# A minibinder on the charged face of RecX

The binder covers a largely helical, arginine-rich surface of the regulatory protein RecX from Panacagrimonas.

Target sequence: MRAPRKSPDRRELTPADARASAMRILARREHSVSQLKRKLGQRGHSDQTSGEVIESLADSGLQSDTRFAETLARSRASQGYGPQRIRAELKEARIPDAEIRAAFEALECDFAQRAIEVRERKFGAMPAERGADSQKQYRFLASRGFESDQIRAALKGEPDE

Starting minibinder, 63 residues: NEELILQVARIKAGAEKAYNDFKKEYEEGDGSEEAFKIFIEVEDAYDDTDLLLDEILEKLAAQ

The binder's second helix runs acidic side chains past target Arg24, Arg28, Arg29, Arg38, Lys39 and Arg76. Its first helix and connecting loop reach target Tyr81, Arg85 and Ser143.

All structures and binding effects here are computed, and none has been tested by experiment. Each step mutates the running best. Mutated residues are always the binder's, and the partners they contact are RecX's.

## Step 1: Tyr26 to Phe, Glu33 to Asp

Tyr26, in the first helix, rests against target Tyr81, while Glu33, early in the second, grazes Arg85. Predicted affinity goes up, and this becomes the running best. Phe26 only brushes Tyr81, but Asp33 forms a salt bridge with Arg85, which also gains a hydrogen bond to the backbone of binder Ser32. Better anchoring of Arg85 may explain the gain, though neither mutation is tested alone.

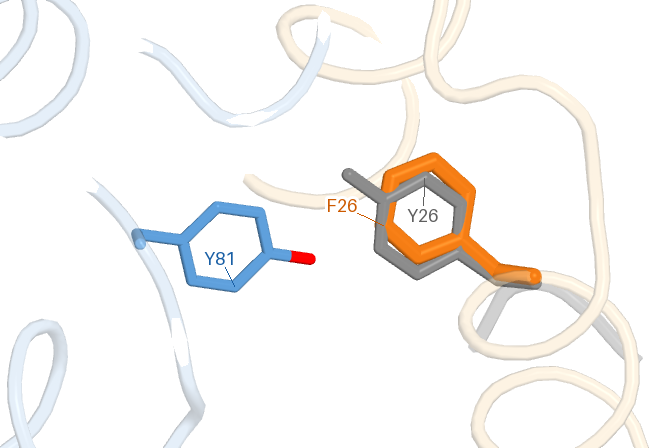
Tyr26 to Phe beside target Tyr81, with the old side chain gray, the new one orange and target residues blue. Only one of the repeated predictions is pictured each time, with dashes for its possible hydrogen bonds; the text follows the consensus of the predictions, so the two can differ.

## Step 2: Ile40 to Val, Asp50 to Ser

In the second helix, Ile40 lies against target Glu89 and Asp50 pairs with Arg28. The takeaway from modeling is that binding holds steady, so the running best stays. Val40 keeps its contact and Ser50 hydrogen-bonds to Arg28. Binder Asp47 and Asp54 also serve that arginine, perhaps making this charge dispensable.

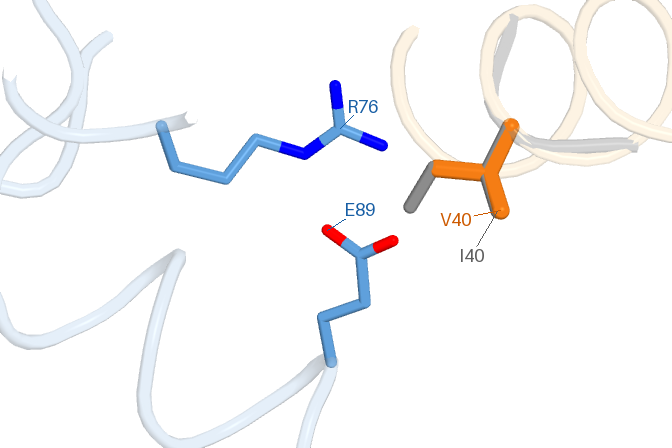
Ile40 to Val, with target Arg76 and Glu89.

## Step 3: Phe36 to Met, Leu51 to Ile

Phe36 sits against target Tyr81 and Arg85; farther along the helix, Leu51 meets Arg24, Ile25 and Arg28. The pair is expected to weaken binding and is dropped. Ile51 keeps the same partners, but Met36 trades Arg85 for Arg76, and binder Glu43 loses its Arg76 salt bridge. A flexible chain may support this patch less well than a ring.

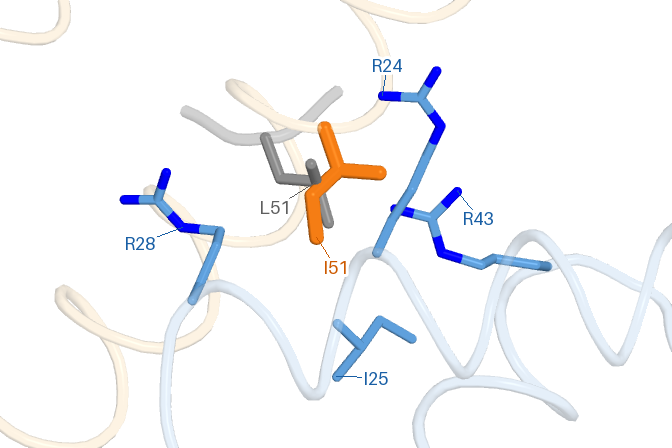
Leu51 to Ile among target Arg24, Ile25, Arg28 and Arg43.

## Step 4: Phe36 to Trp

Phe36, against target Tyr81 and Arg85, now changes alone. In this binder, the mutation is neutral for predicted binding and is not kept. Trp36 touches the same residues, so its larger ring apparently fits without adding much.

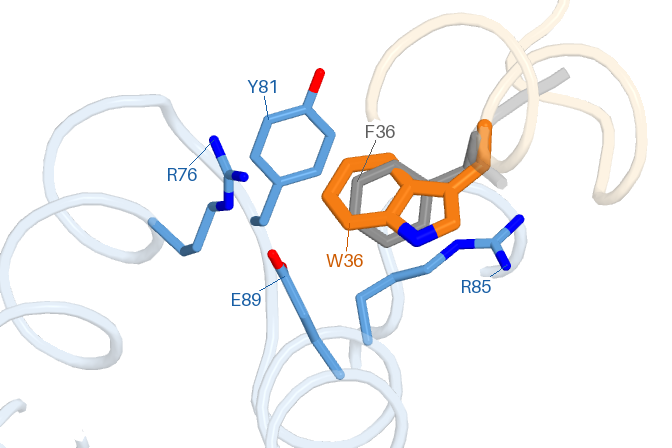
Phe36 to Trp, with target Arg76, Tyr81, Arg85 and Glu89.

## Step 5: Glu43 to Ala, Asp44 to Phe

Midway along the second helix, Glu43 pairs with target Arg76, and Asp44 with Arg38 and Lys39. Introducing these mutations sharply decreases predicted affinity, and both are discarded. No reliable bound arrangement emerges, plausibly because neither replacement can balance those positive charges.

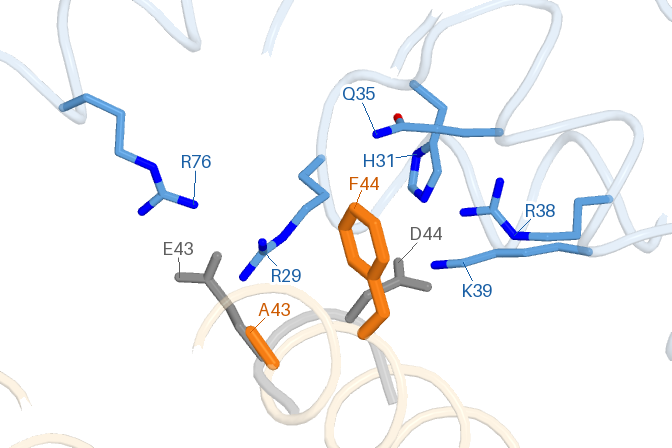
Asp44 to Phe and Glu43 to Ala on the earlier design's pose, near target Arg29, Arg38, Lys39 and Arg76.

## Step 6: Glu27 to Ser, Phe36 to Gln, Phe39 to Tyr

Glu27's backbone hydrogen-bonds to target Arg144, Phe36 covers Tyr81 and Arg85, and Phe39 skims Arg76. Computed affinity goes far down, and the running best stands. The model cannot place the variant with confidence. Exchanging the ring at 36 for a polar amide is one possible cause.

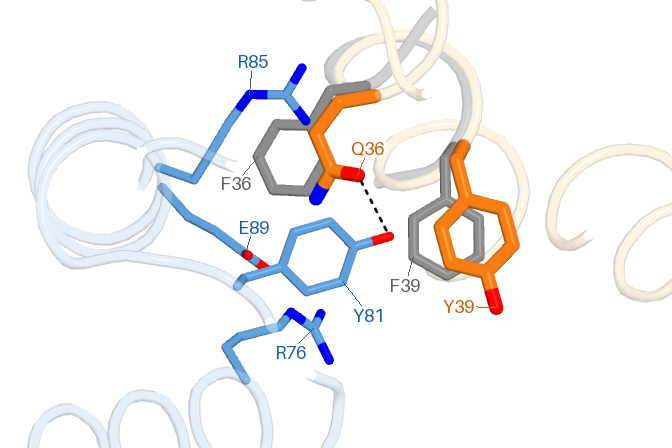
Phe36 to Gln and Phe39 to Tyr, near target Arg76, Tyr81, Arg85 and Glu89.

## Step 7: Asp50 to Arg, Leu52 to Phe

Asp50 pairs with target Arg28, while Leu52 just reaches Arg43. The upshot is that predicted binding deteriorates, so neither is kept. The binder's placement becomes uncertain. Since serine was tolerated at 50, repulsion from Arg28 seems likelier than the lost salt bridge alone, although Phe52 may contribute.

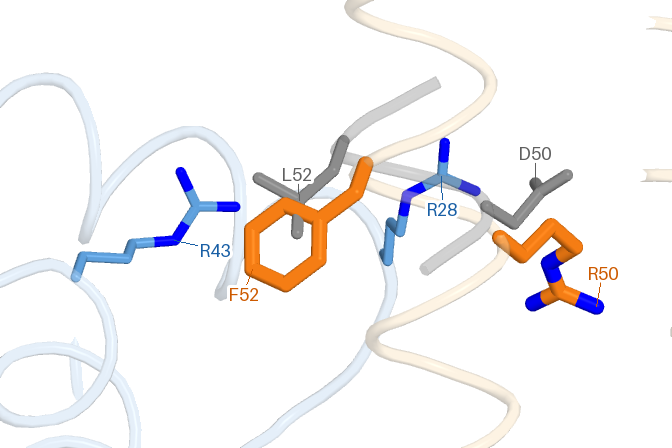
Asp50 to Arg and Leu52 to Phe, with target Arg28 and Arg43.

## Step 8: Leu52 to Arg

Leu52 makes only glancing contact with target Arg43. The mutation is expected to leave binding about as it is, and is not adopted. Arg52 lies against Arg43, where added contact may offset the repulsion of like charges.

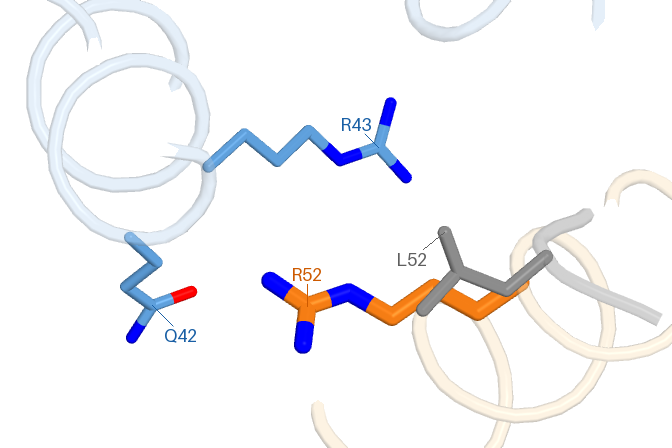
Leu52 to Arg beside target Gln42 and Arg43.

## Step 9: Asp30 to Ser, Glu43 to Tyr

The backbone of loop residue Asp30 hydrogen-bonds to target Ser143; Glu43 pairs with Arg76, close to the like-charged Glu89. Together the mutations are a setback for modeled binding and are dropped. Ser30 scarcely reaches Ser143, Tyr43 only grazes Arg29, and binder Phe36 leaves Tyr81. Losing the Arg76 salt bridge probably matters.

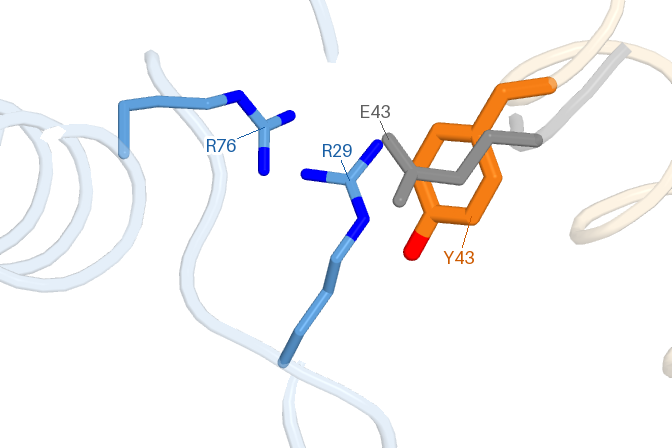
Glu43 to Tyr, with target Arg29 and Arg76.

## Step 10: Phe36 to Trp, Glu41 to Arg, Leu52 to Arg

Phe36 contacts target Tyr81 and Arg85, Glu41 has no steady partner, and Leu52 grazes Arg43. Introducing all three greatly increases predicted affinity, giving a new running best.

Arg41 forms a salt bridge with target Glu92, which binder Ile40 now touches too. Trp36 spreads across Arg76, Tyr81, Arg85 and Glu89 and hydrogen-bonds to the Arg85 backbone, while Arg52 rests on Arg43. Trp36 and Arg52 were each neutral alone, which points to Arg41 or to cooperation: the new charge pair may seat the helix so that the indole fits more fully.

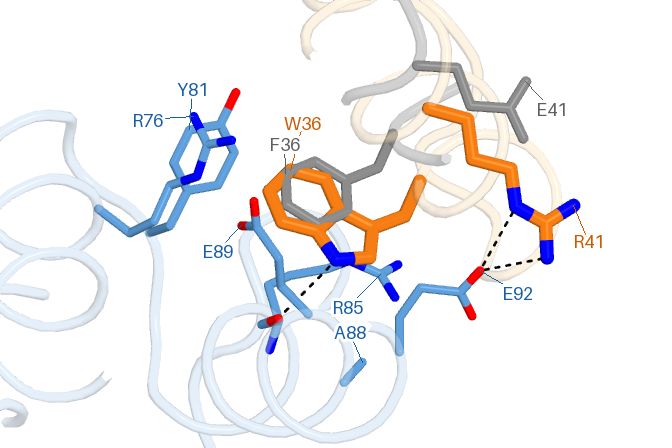
Phe36 to Trp and Glu41 to Arg, with target Arg76, Tyr81, Arg85, Glu89 and Glu92.

## Step 11: Glu27 to Ile, Glu43 to Ala, Asp48 to Glu

Glu27 brushes target Tyr81, Glu43 pairs with Arg76, and Asp48 touches Lys39 while pairing with Arg43. Predicted affinity falls steeply, and the variant is set aside. It has no dependable modeled position. As in step 5, removing Arg76's partner is a suspect, though not an isolated one.

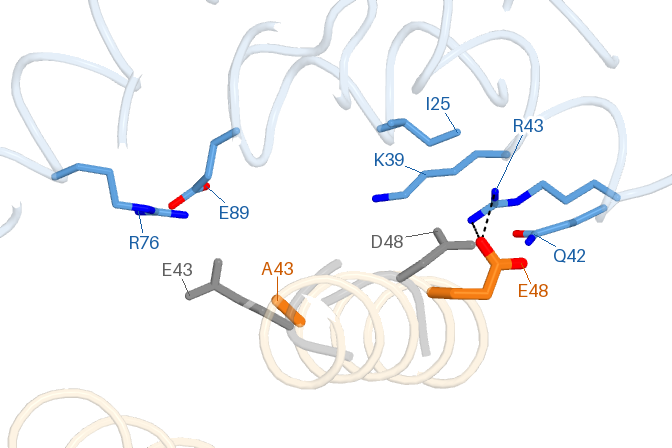
Asp48 to Glu and Glu43 to Ala, near target Lys39, Arg43, Arg76 and Glu89.

## Step 12: Ile40 to Arg, Asp48 to Ala

Ile40 lies against target Glu89 and Glu92, and Asp48 against Lys39 and Arg43. In the model, binding deteriorates severely; neither is retained. No convincing complex forms. Ala48 gives up a salt bridge, and arginine may be too long for a spot that suits isoleucine or valine, despite the acids nearby.

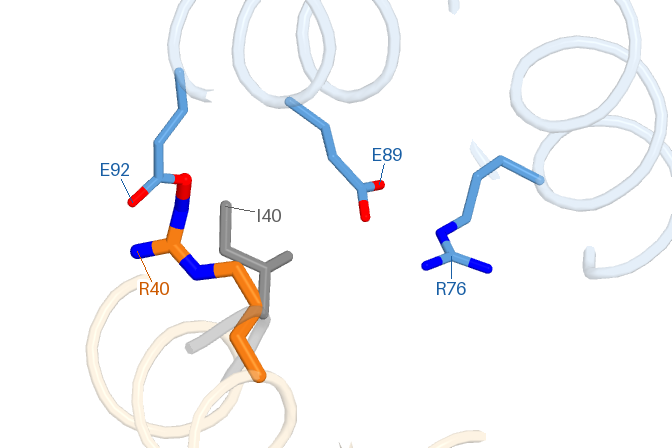
Ile40 to Arg, with target Arg76, Glu89 and Glu92.

## Step 13: Phe26 to Trp, Glu27 to Lys

Both first-helix residues lightly touch target Tyr81. The mutations are expected to weaken binding and are dropped. Trp26 gains no closer contact, Lys27 finds no steady partner, and binder Trp36 loses Glu89. The contacts offer no clear single cause.

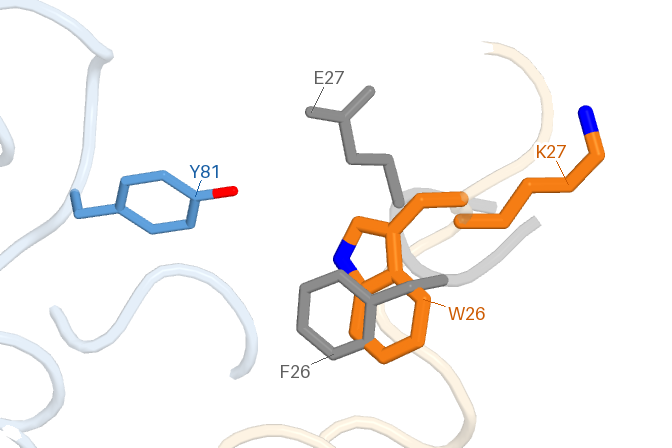
Phe26 to Trp and Glu27 to Lys beside target Tyr81.

## Step 14: Asp47 to Ile

Asp47, in the second helix, bridges target Arg28 and Arg29. This lone mutation is a major setback for predicted binding and is not kept. The binder no longer docks reliably, probably because a hydrocarbon side chain leaves both arginines without a shared counter-charge.

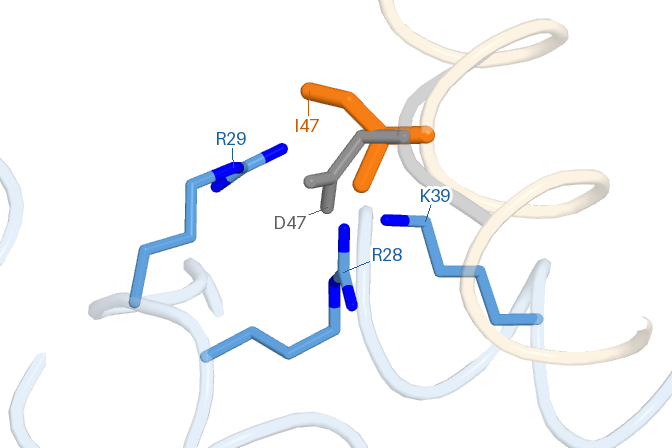
Asp47 to Ile on the earlier design's pose, with target Arg28, Arg29 and Lys39.

## Step 15: Arg41 to Met, Arg52 to Ile, Glu58 to Asp

Arg41 pairs with target Glu92, Arg52 rests on Arg43, and Glu58, late in the helix, pairs with Arg24. Introducing these greatly decreases computed affinity, so the running best remains. Asp58 keeps its salt bridge, Ile52 hardly reaches Arg43, and Met41 has no stable contact. This fits an important role for the Glu92 pairing without proving it.

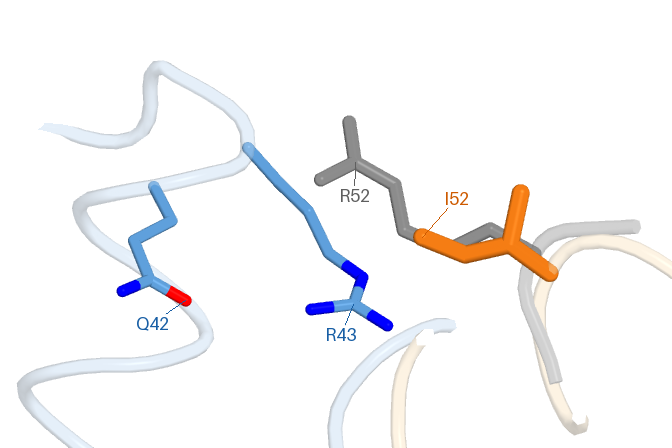
Arg52 to Ile beside target Gln42 and Arg43.

## Step 16: Trp36 to Met, Glu58 to Tyr

Trp36 spans target Arg76, Tyr81, Arg85 and Glu89, while Glu58 pairs with Arg24. Modeled affinity goes far down, and both are discarded. Met36 retains only Arg85, Tyr58 has no steady partner, and binder Asp33 loses its Arg85 salt bridge. Losses at either end of the helix could be responsible.

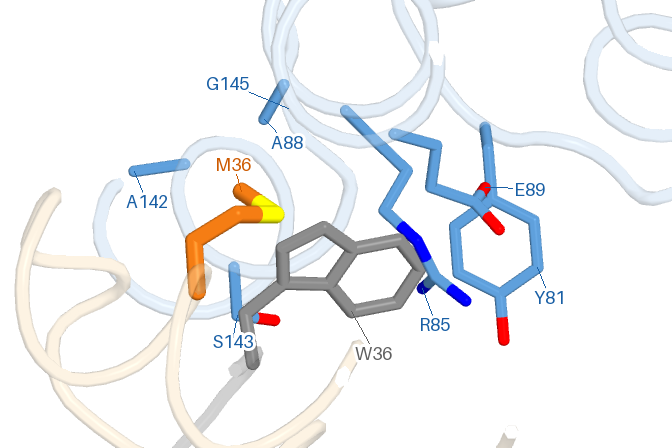
Trp36 to Met, near target Tyr81, Arg85, Ala88 and Glu89.

## Step 17: Trp36 to Tyr, Lys37 to Tyr, Glu58 to Leu

Trp36 hydrogen-bonds to the target's Arg85 backbone, neighboring Lys37 has no steady contact, and Glu58 pairs with Arg24. The takeaway is that predicted binding deteriorates greatly; none is kept. Tyr36 touches Tyr81 and Arg85 and hydrogen-bonds to Glu89, but lacks the backbone bond. Tyr37 grazes Glu92, and Leu58 loses Arg24. Tyrosine may not replace the indole, though position 58 again confounds the comparison.

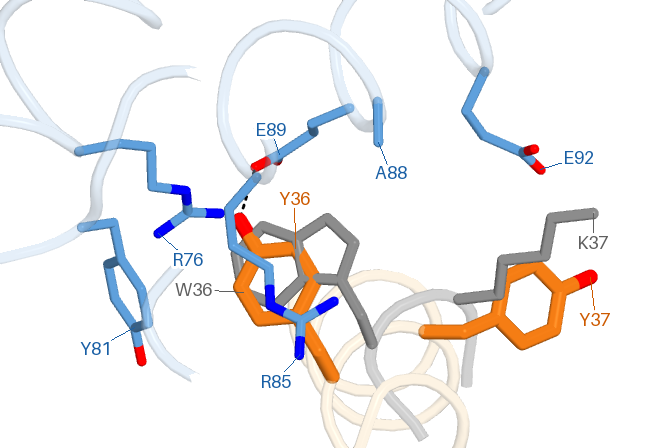
Trp36 to Tyr and Lys37 to Tyr, near target Tyr81, Arg85, Glu89 and Glu92.

## Step 18: Lys37 to Leu

Lys37 has no lasting contact with the target. The mutation is expected to improve binding and is carried forward. Leu37 only brushes target Glu92, and binder Glu27 regains a backbone hydrogen bond to Arg144. These small changes do not clearly explain the gain; leucine may help steady the helix.

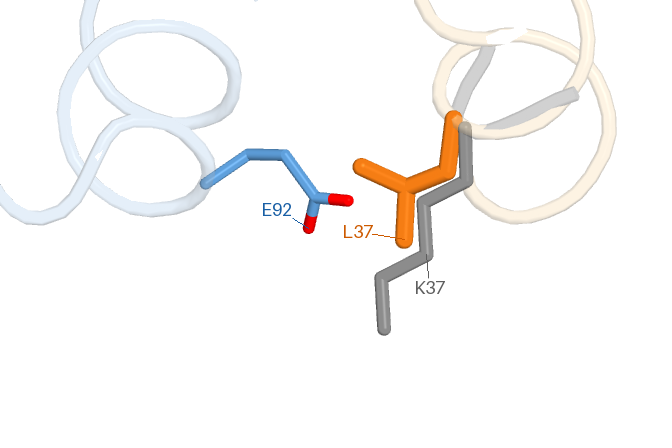
Lys37 to Leu beside target Glu92.

## The resulting design

The best design overall carries Phe26, Asp33, Trp36, Leu37, Arg41 and Arg52. It is predicted to bind far better than the start, through a confidently modeled interface.

Final sequence: NEELILQVARIKAGAEKAYNDFKKEFEEGDGSDEAWLIFIRVEDAYDDTDLRLDEILEKLAAQ

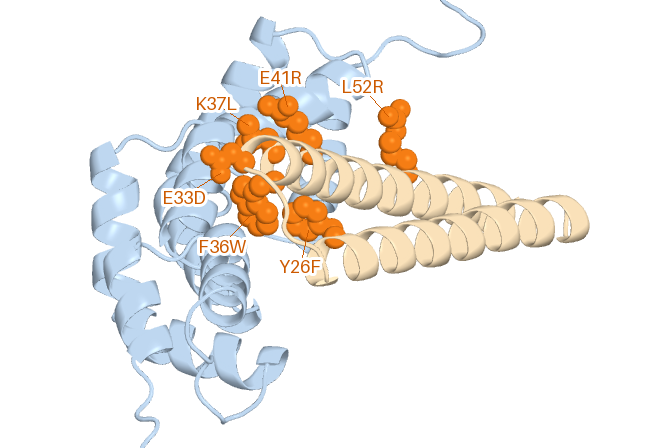
The final complex, with the target pale blue, the binder pale orange and side chains that differ from the start as orange spheres.

## What RecX wants from a binder

The predictions favor a helix with an acidic stripe. The clearest case is binder Asp47, between target Arg28 and Arg29. Glu43 facing Arg76, Asp44 facing Arg38 and Lys39, and Asp48 facing Arg43 also appear valuable, although each changed only alongside other mutations. Binder Asp54 and Glu55 extend the stripe to Arg28 and Arg24, with Leu51 against Ile25. An acid at 58 may help, though its Arg24 salt bridge is not among the final contacts.

Toward the loop, the models favor Asp33 beside target Arg85, tryptophan at 36 combined with Arg41 opposite Glu92, leucine at 37, and a compact branched side chain at 40. Position 52 accepts leucine or arginine, and 50 tolerates serine.

The predictions argue against hydrophobic replacements in the acidic stripe, arginine at 40 or 50, and giving up the indole at 36 once Arg41 is present.